A binder for this site on a bacterial maleamate amidohydrolase had to satisfy two kinds of chemistry at once. Small nonpolar side chains and a leucine offered a surface to bury, while nearby carboxylates, histidines and an arginine needed either polar partners or access to water.

Target sequence: MTKQALIVIDIQNDYFAGGKYPLYQPETTTAKTLEAMAIANTKNIPIIHIQHLVSPELGEGLFFYDESEGAEIQKDIMAAAPTSPVVVKRHADCFEKTNLEELLQGMGVEEILLTGMMTHNCVTHTALSPAAEKYTPKVIEECCCTVDPVAHALALDSMQVRGIAMVSIENAFS

The starting design was a helical minibinder of 75 residues: GVYEMFEDMNARVRKRAERYSPEARAQVEEFVDNMEDALEEIGPDASNDEALIAAYVERAGPHGEMILRFYLERR

The two are predicted to dock like this:
């Protein structure tokens, strides 16, 4: 049995209506991600939340600022896995200067399933990270979104041509 | 080359979008149409990314430039 982990990347309030950087239909992606999380919970597949934070010292006009409501993980996502680890990051790549590697190794994870936001940025940078290669990353297409459907489709294509598997919720879990 | 890479990309992206909502599919089709026109303008012998980006941006505006550069960086 392949030991999987479900990685939920940056589903945070600034990406929703009323936040600083609303995406294309983030509620749809959230609903699909909740579906994947329910399957993971049923199968005892560990879930890891990723939270992106931005220092106010980097300037105005950004989002996910430290201690802001905008930076909080969306409430339904958090409620679906309330005791799961939260990995804080300040770079697009979820592995860079974080404890994600240590968590995955401690859990004996062999394969990571990537979900969340934004498809072309943090999801892509994580999937293509050299640190991710040993975990055979797979992207659950339905559980990702970004600024518009074009950027989403291009990001998925770019990862796929680089050898990253694109999967559905139905096919993601072993 | 650049021309063939983007022809292949256009075909894959159009096929992927078949399962999108009508609104999302329409946005993808518009992108592909503009890319096909940009590719036709630069021709199959064009050798650099900047010519394609310029032809696309001329037709569709600057929003696509960042997305295209992102894609090219990951090829």
């Amino acid at each position: 049995m392949t030991k999987q982990a479900l990685i939920v990347i940056d589903i945070q309030n600034d990406y929703f209506a009323g936040g600083k950087y609303p995406l294309y239909q983030p509620e749809t992606t959230t609903a699909k991600t909740l579906e994947a999380m329910a399957i993971a919970n049923t199968k005892n597949i560990p879930i890891i939340h990723i939270q992106h934070l931005v220092s106010p010292e980097l300037g105005e006009g950004l989002f996910f600022y430290d201690e802001s409501e905008g930076a909080e993980i969306q409430k339904d996502i958090m409620a679906a896995a309330p005791t799961s680890p939260v990995v804080v990051k300040r770079h697009a790549d979820c592995f860079e200067k974080t404890n994600l590697e240590e968590l995955l190794q401690g859990m004996g994870v062999e394969e990571i399933l990537l979900t969340g936001m934004m498809t072309h940025n943090c999801v892509t940078h994580t999937a293509l990270s050299p640190a991710a290669e040993k975990y055979t990353p797979k992207v659950i297409e339905e559980c990702c979104c970004t600024v518009d459907p074009v950027a989403h489709a291009l990001a998925l294509d770019s990862m796929q041509v680089r050898g990253i598997a694109m999967v559905s919720i139905e096919n993601a879990f072993s | 080359g650049v021309y063939e890479m983007f022809e292949d990309m256009n075909a894959r992206v159009r096929k992927r979008a078949e399962r999108y909502s009508p609104e999302a599919r329409a946005q993808v089709e518009e992108f592909v149409d503009n890319m096909e026109d940009a590719l036709e303008e630069i021709g199959p012998d064009a050798s650099n990314d900047e010519a394609l980006i310029a032809a696309y941006v001329e037709r569709a505006g600057p929003h696509g430039e960042m997305i295209l550069r992102f894609y090219l960086e990951r090829r």

All structures and binding effects here were computed, and experiments would be needed to confirm them.

In the starting model, the binder's first helix paired Arg12 with the target's Asp157, and Arg16 and Arg19 with its Glu141. The second helix laid Val28 and Phe31 across the target's Pro149, Val150 and Leu154, and the fourth presented Ile67, Phe70, Tyr71 and Arg74. Each variant was built from the best design so far, called the reference, and compared with it.

## Variant 1: position 23

Against the reference, the starting design, E23W likely lost on binding by a wide margin. Glu23, in the binder's second helix, had only grazed the target's Tyr24 and Gln25. Tryptophan lay against target Tyr24 and Pro149, but binder Val13, Val28 and Phe70 lost contact with Leu154, Pro149 and Ala155, respectively. The bulky ring may have gained its place by disturbing the wider fit.

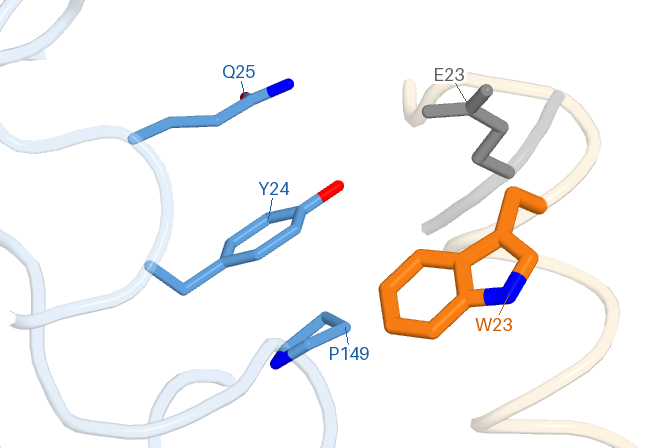
E23W beside target Tyr24, Gln25 and Pro149, with the old side chain gray, the new one orange and the target's residues blue. Throughout, dashed lines are the polar contacts of just the one model drawn; the description keeps to bonds found in a majority of the models.

## Variant 2: positions 16 and 21

R16K and S21N were evaluated together, and the result was a looser predicted binder than the reference. In the first helix, Lys16 kept arginine's salt bridge to target Glu141 and its contact with Leu156, but lost Ala153 and the hydrogen bond to Gln160. In the following loop, Asn21 gained a hydrogen bond to target Gln25. Neither replacement could be blamed individually.

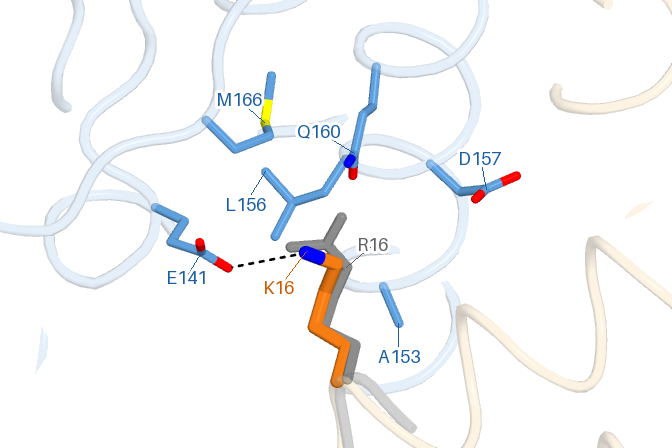
R16K with target Glu141, Ala153, Leu156 and Gln160.

## Variant 3: positions 23 and 47

According to the prediction, the variant with E23D and S47A bound the target better than the reference. Aspartate, one methylene shorter than glutamate, formed a hydrogen bond to target Tyr24, plausibly because its carboxylate sat at a more suitable distance. Position 47, in the third helix, made no lasting target contact as serine or alanine, although an indirect contribution remained possible. Both replacements were carried forward in the new reference.

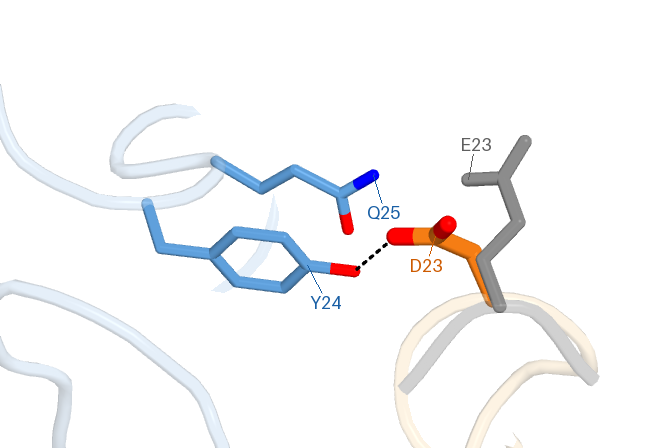
E23D near target Tyr24 and Gln25.

## Variant 4: position 2

Modelled binding strength for V2M seemed lower than for the reference. Neither residue engaged the target from this spot at the start of the first helix. Binder Ile67 lost contact with target Leu154, and Phe70 with Ala155, but the contacts did not reveal why a distant replacement should have this effect.

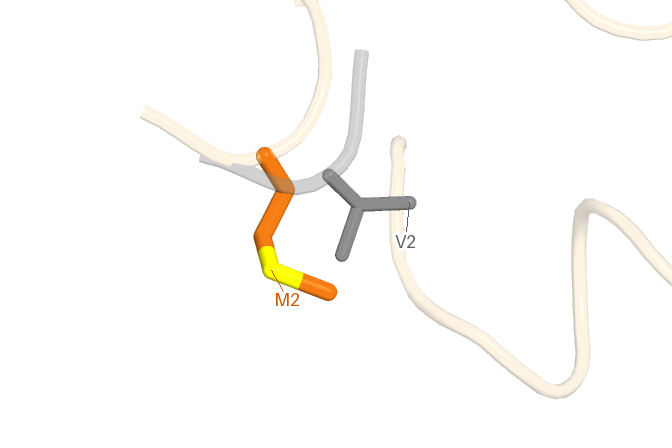
V2M, with no target residue close enough to be drawn.

## Variant 5: position 74

Against the reference, R74L likely tied on binding and was not kept. Arg74, at the end of the fourth helix, had hydrogen-bonded to target His125. Leucine gave that up but rested against Leu128, and a backbone hydrogen bond to Arg162 survived. Elsewhere, binder His63 gained a hydrogen bond to Asp148 while Phe70 left Ala155. The gains and losses apparently balanced.

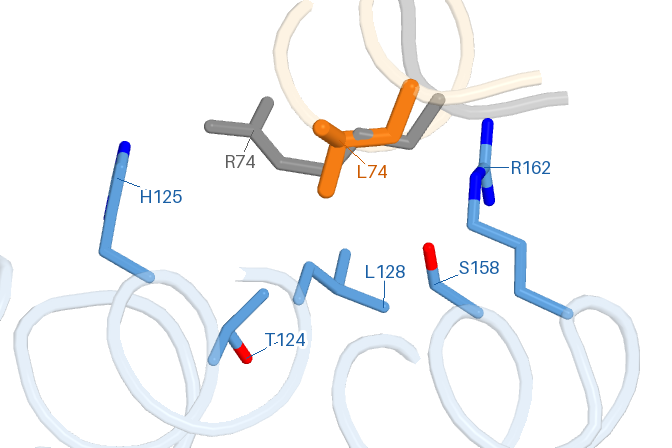
R74L among target His125, Leu128 and Arg162.

## Variant 6: positions 16 and 63

The pair R16V and H63E gave a binder expected to hold the target more loosely than the reference. Valine, short and uncharged, lost arginine's links to target Glu141, Leu156 and Gln160. In the fourth helix, His63 had brushed target Asp148, whereas glutamate made no persistent contact. Both the missing salt bridge and a new negative charge near Asp148 could have contributed.

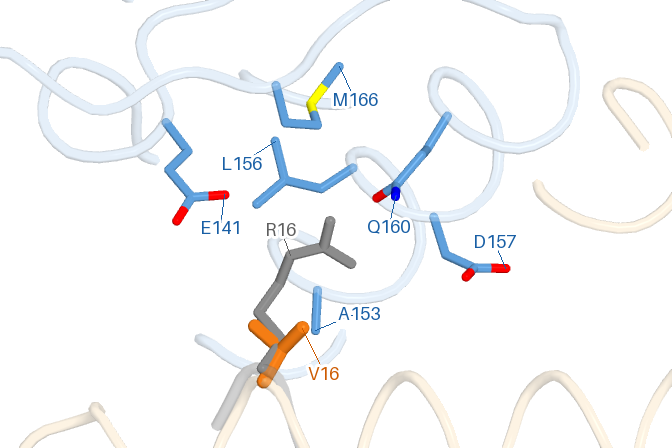
R16V with target Glu141, Leu156 and Gln160.

## Variant 7: position 23

The prediction had D23K binding the target worse than the reference. Lysine only skimmed target Tyr24, and the aspartate's hydrogen bond disappeared with no other contact changing. This single replacement supported the inference that a short hydrogen-bond acceptor suited the position better than a long, positive side chain.

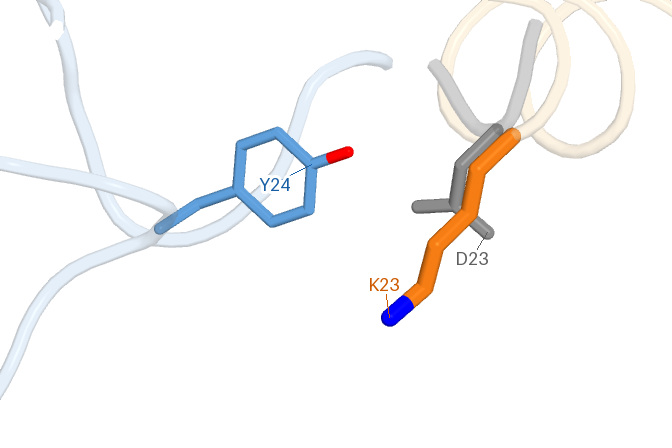
D23K beside target Tyr24.

## Variant 8: position 27

Computed binding strength for Q27K seemed level with the reference, which stayed in place. Glutamine and lysine both leaned on target Pro149 from the second helix. The contact probably relied on the methylene groups they share, leaving the tip free to vary.

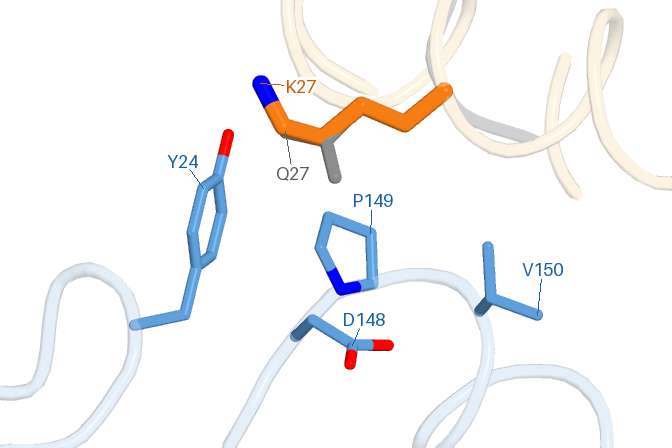
Q27K near target Asp148, Pro149 and Val150.

## Variant 9: positions 12 and 23

R12W with D23A likely lost heavily on binding against the reference. Tryptophan spread over target Leu156, Asp157 and Gln160 but could not replace arginine's salt bridge to Asp157, and alanine could not hydrogen-bond to target Tyr24. Binder Val13 also shifted from Leu154 and Asp157 to Ala153. The added surface apparently failed to repay the lost polar interactions, though the two replacements could not be weighed separately.

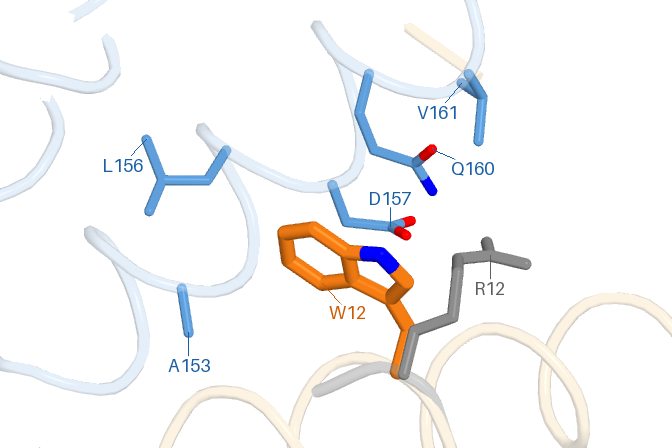
R12W with target Leu156, Asp157 and Gln160.

## Variant 10: positions 23 and 70

When D23V and F70Y were evaluated together, the modelled binder was looser than the reference. Valine forfeited the hydrogen bond to target Tyr24. In the fourth helix, Phe70 had touched target His120, Thr124 and Ala155, while tyrosine retained only His120. Its hydroxyl may have been hard to accommodate, but the change at position 23 might have accounted for the decline alone.

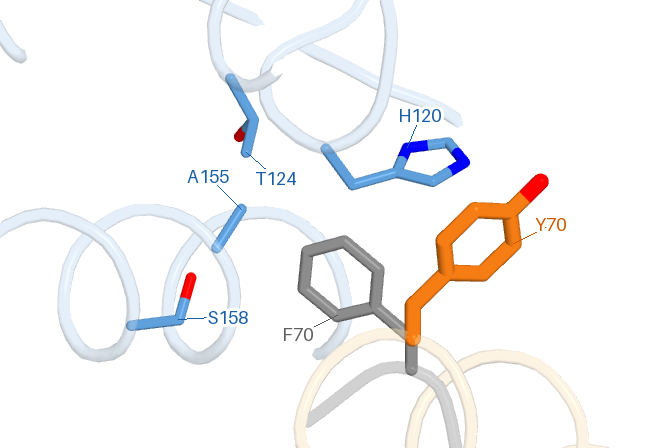
F70Y among target His120, Thr124 and Ala155.

## Variant 11: positions 9 and 16

According to the prediction, the M9Q and R16I variant bound far worse than the reference. Met9, in the first helix, had lightly touched target Leu154 and Asp157, and glutamine kept only the faint Asp157 contact. Ile16 sat against Ala153, Leu156 and Asp157 but lost the polar bonds to Glu141 and Gln160. Placing hydrocarbon beside a carboxylate may have been costly, as may removing methionine from near Leu154.

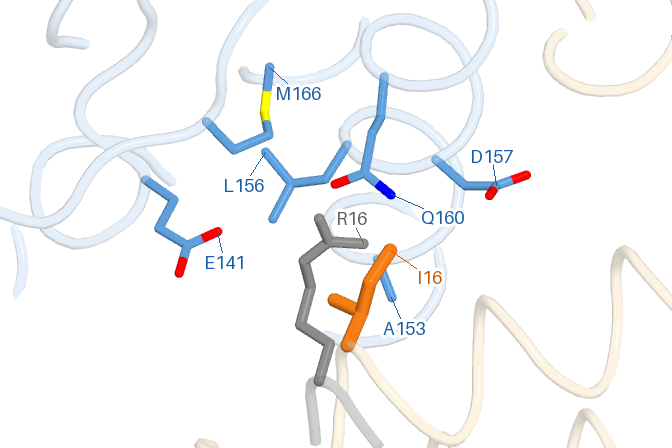
R16I with target Glu141, Ala153, Leu156, Asp157 and Gln160.

## Variant 12: position 74

For R74S, predicted binding strength came out lower than for the reference. Serine preserved the backbone hydrogen bond to target Arg162 but lost the bond to His125. Leucine had lost that bond too, yet had reached Leu128 and tied. The position therefore seemed to need a side chain long enough to engage the target, whether polar or nonpolar.

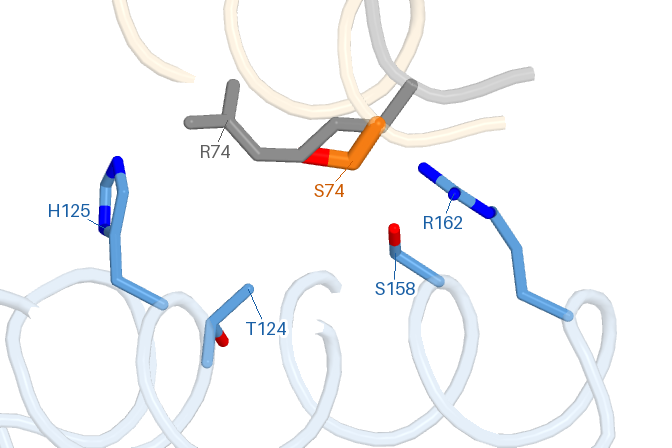
R74S near target His125 and Arg162.

## Variant 13: position 28

Against the reference, V28A likely suffered a large loss in binding. Valine had nestled against target Pro149 and Val150 from the second helix, whereas alanine scarcely reached Val150. Binder Val13 also lost Leu154 and Asp157, although Met9 picked up Leu154. Removing just two methyl groups probably left a gap in a closely fitted hydrophobic patch.

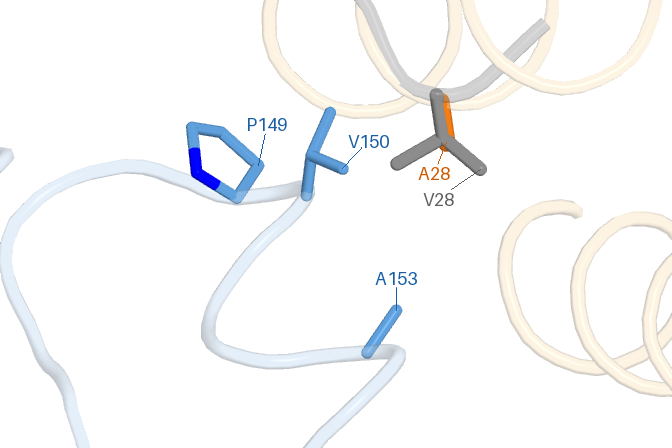
V28A facing target Pro149, Val150 and Ala153.

## Variant 14: position 21

With S21Y under evaluation, the result was a looser predicted binder than the reference. The loop serine had been at the fringe of target Tyr24, and the tyrosine merely grazed Thr28. Farther away, binder Phe70 lost Thr124 and Ala155. The ring found no substantial partner and may have shifted the pose.

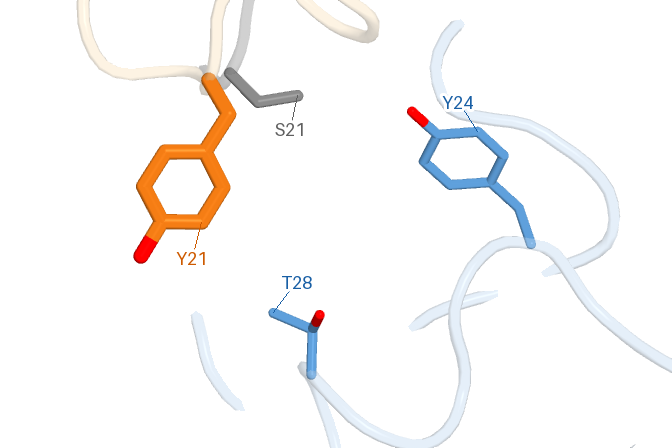
S21Y near target Tyr24 and Thr28.

## Variant 15: positions 16 and 19

In the prediction, R16K with R19N bound about as well as the reference and was not adopted. Lys16 kept the salt bridge to target Glu141 without reaching Leu156 or Gln160, while Asn19, at the end of the first helix, gave up its own bridge to Glu141. Binder Met9 gained contact with Leu154, and binder Ala24 a backbone hydrogen bond to target Tyr24. One cation at Glu141 thus appeared sufficient here, and lysine need not have caused the decline in variant 2.

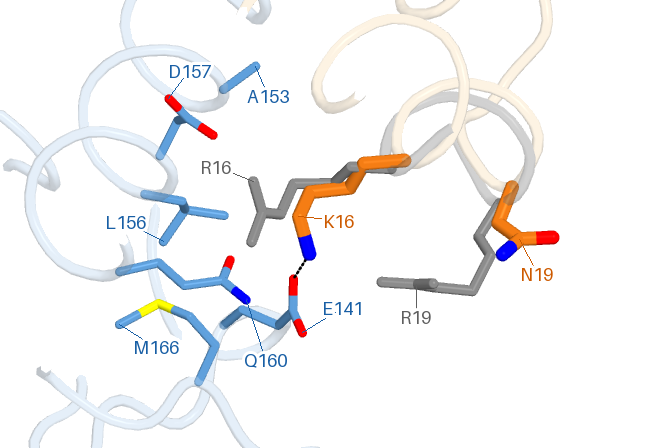
R16K, from the variant also carrying R19N, with target Glu141, Leu156 and Gln160.

## Variant 16: position 31

Binding strength for F31I was computed to be lower than for the reference. From the second helix, phenylalanine had spanned target Val150 and Leu154, but isoleucine reached only Val150. Binder Phe70 also lost His120 and Ala155, and gains by Met9, Arg12 and His63 did not compensate. Hydrophobicity alone seemed insufficient without the ring's reach.

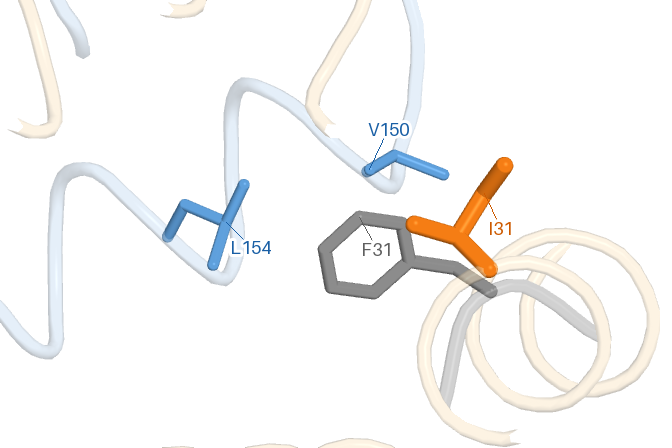
F31I beside target Val150 and Leu154.

## Variant 17: position 70

Against the reference, F70L likely won on binding. Leucine exchanged the ring's contacts with target His120, Thr124 and Ala155 for Leu128 and Ser158. Around target Leu154, binder Met9 and Tyr56 came into contact as Val13 and Tyr71 withdrew, and Arg74 lost its hydrogen bond to His125. The smaller, branched side chain may have let the helices settle into a better fit. This variant became the reference.

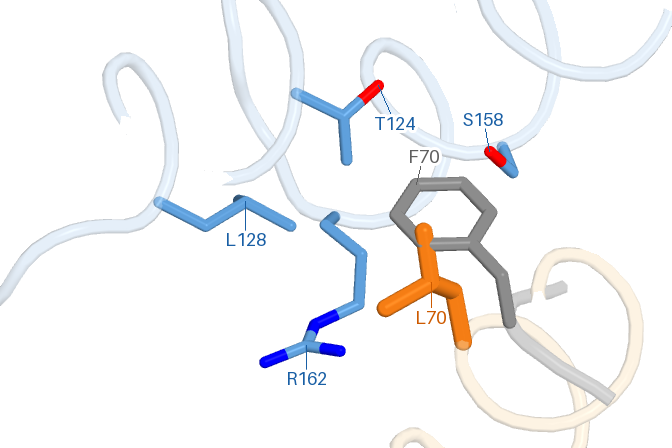
F70L with target Thr124, Leu128, Ser158 and Arg162, the old binder laid onto the new pose.

## What the predictions favored

The best design overall carried E23D, S47A and F70L. It was predicted to bind better than the start, and its interface was modelled with confidence.

Final sequence: GVYEMFEDMNARVRKRAERYSPDARAQVEEFVDNMEDALEEIGPDAANDEALIAAYVERAGPHGEMILRLYLERR

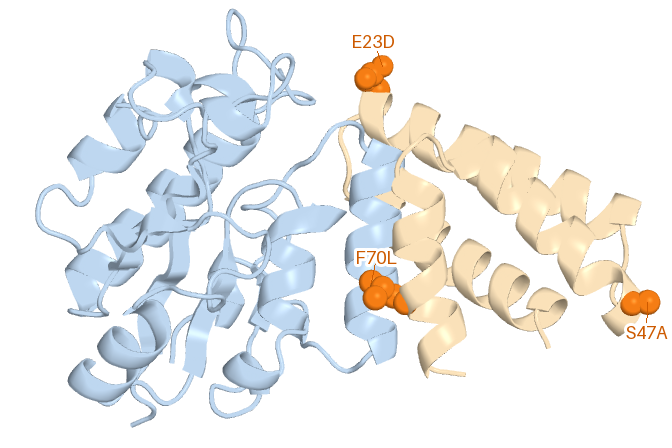
The whole final complex, with the target pale blue, the binder pale orange and the side chains that differ from the start as orange spheres.

The predictions favored full coverage of the target's Pro149, Val150 and Leu154, with valine at binder position 28 and phenylalanine at 31. Met9, Tyr56 and Ile67 completed the final cover of Leu154. At position 70, leucine directed toward target Leu128 and Ser158 was preferred to phenylalanine, and Tyr71 beside it hydrogen-bonded to Asp157.

Around this core, the models favored a cation at binder position 16 for target Glu141, Arg12 for Asp157, and a short acceptor, Asp23, for Tyr24. The evidence for positions 12 and 16 came only from paired replacements. Position 27 tolerated lysine, position 19 tolerated asparagine alongside Lys16, and position 74 accepted leucine while Phe70 was present.

The changes to avoid, by these predictions, were smaller side chains at 28 and 31, serine at 74, bulky rings at 21 and 23, lysine at 23 and, more tentatively, nonpolar residues in place of the cations at 12 and 16.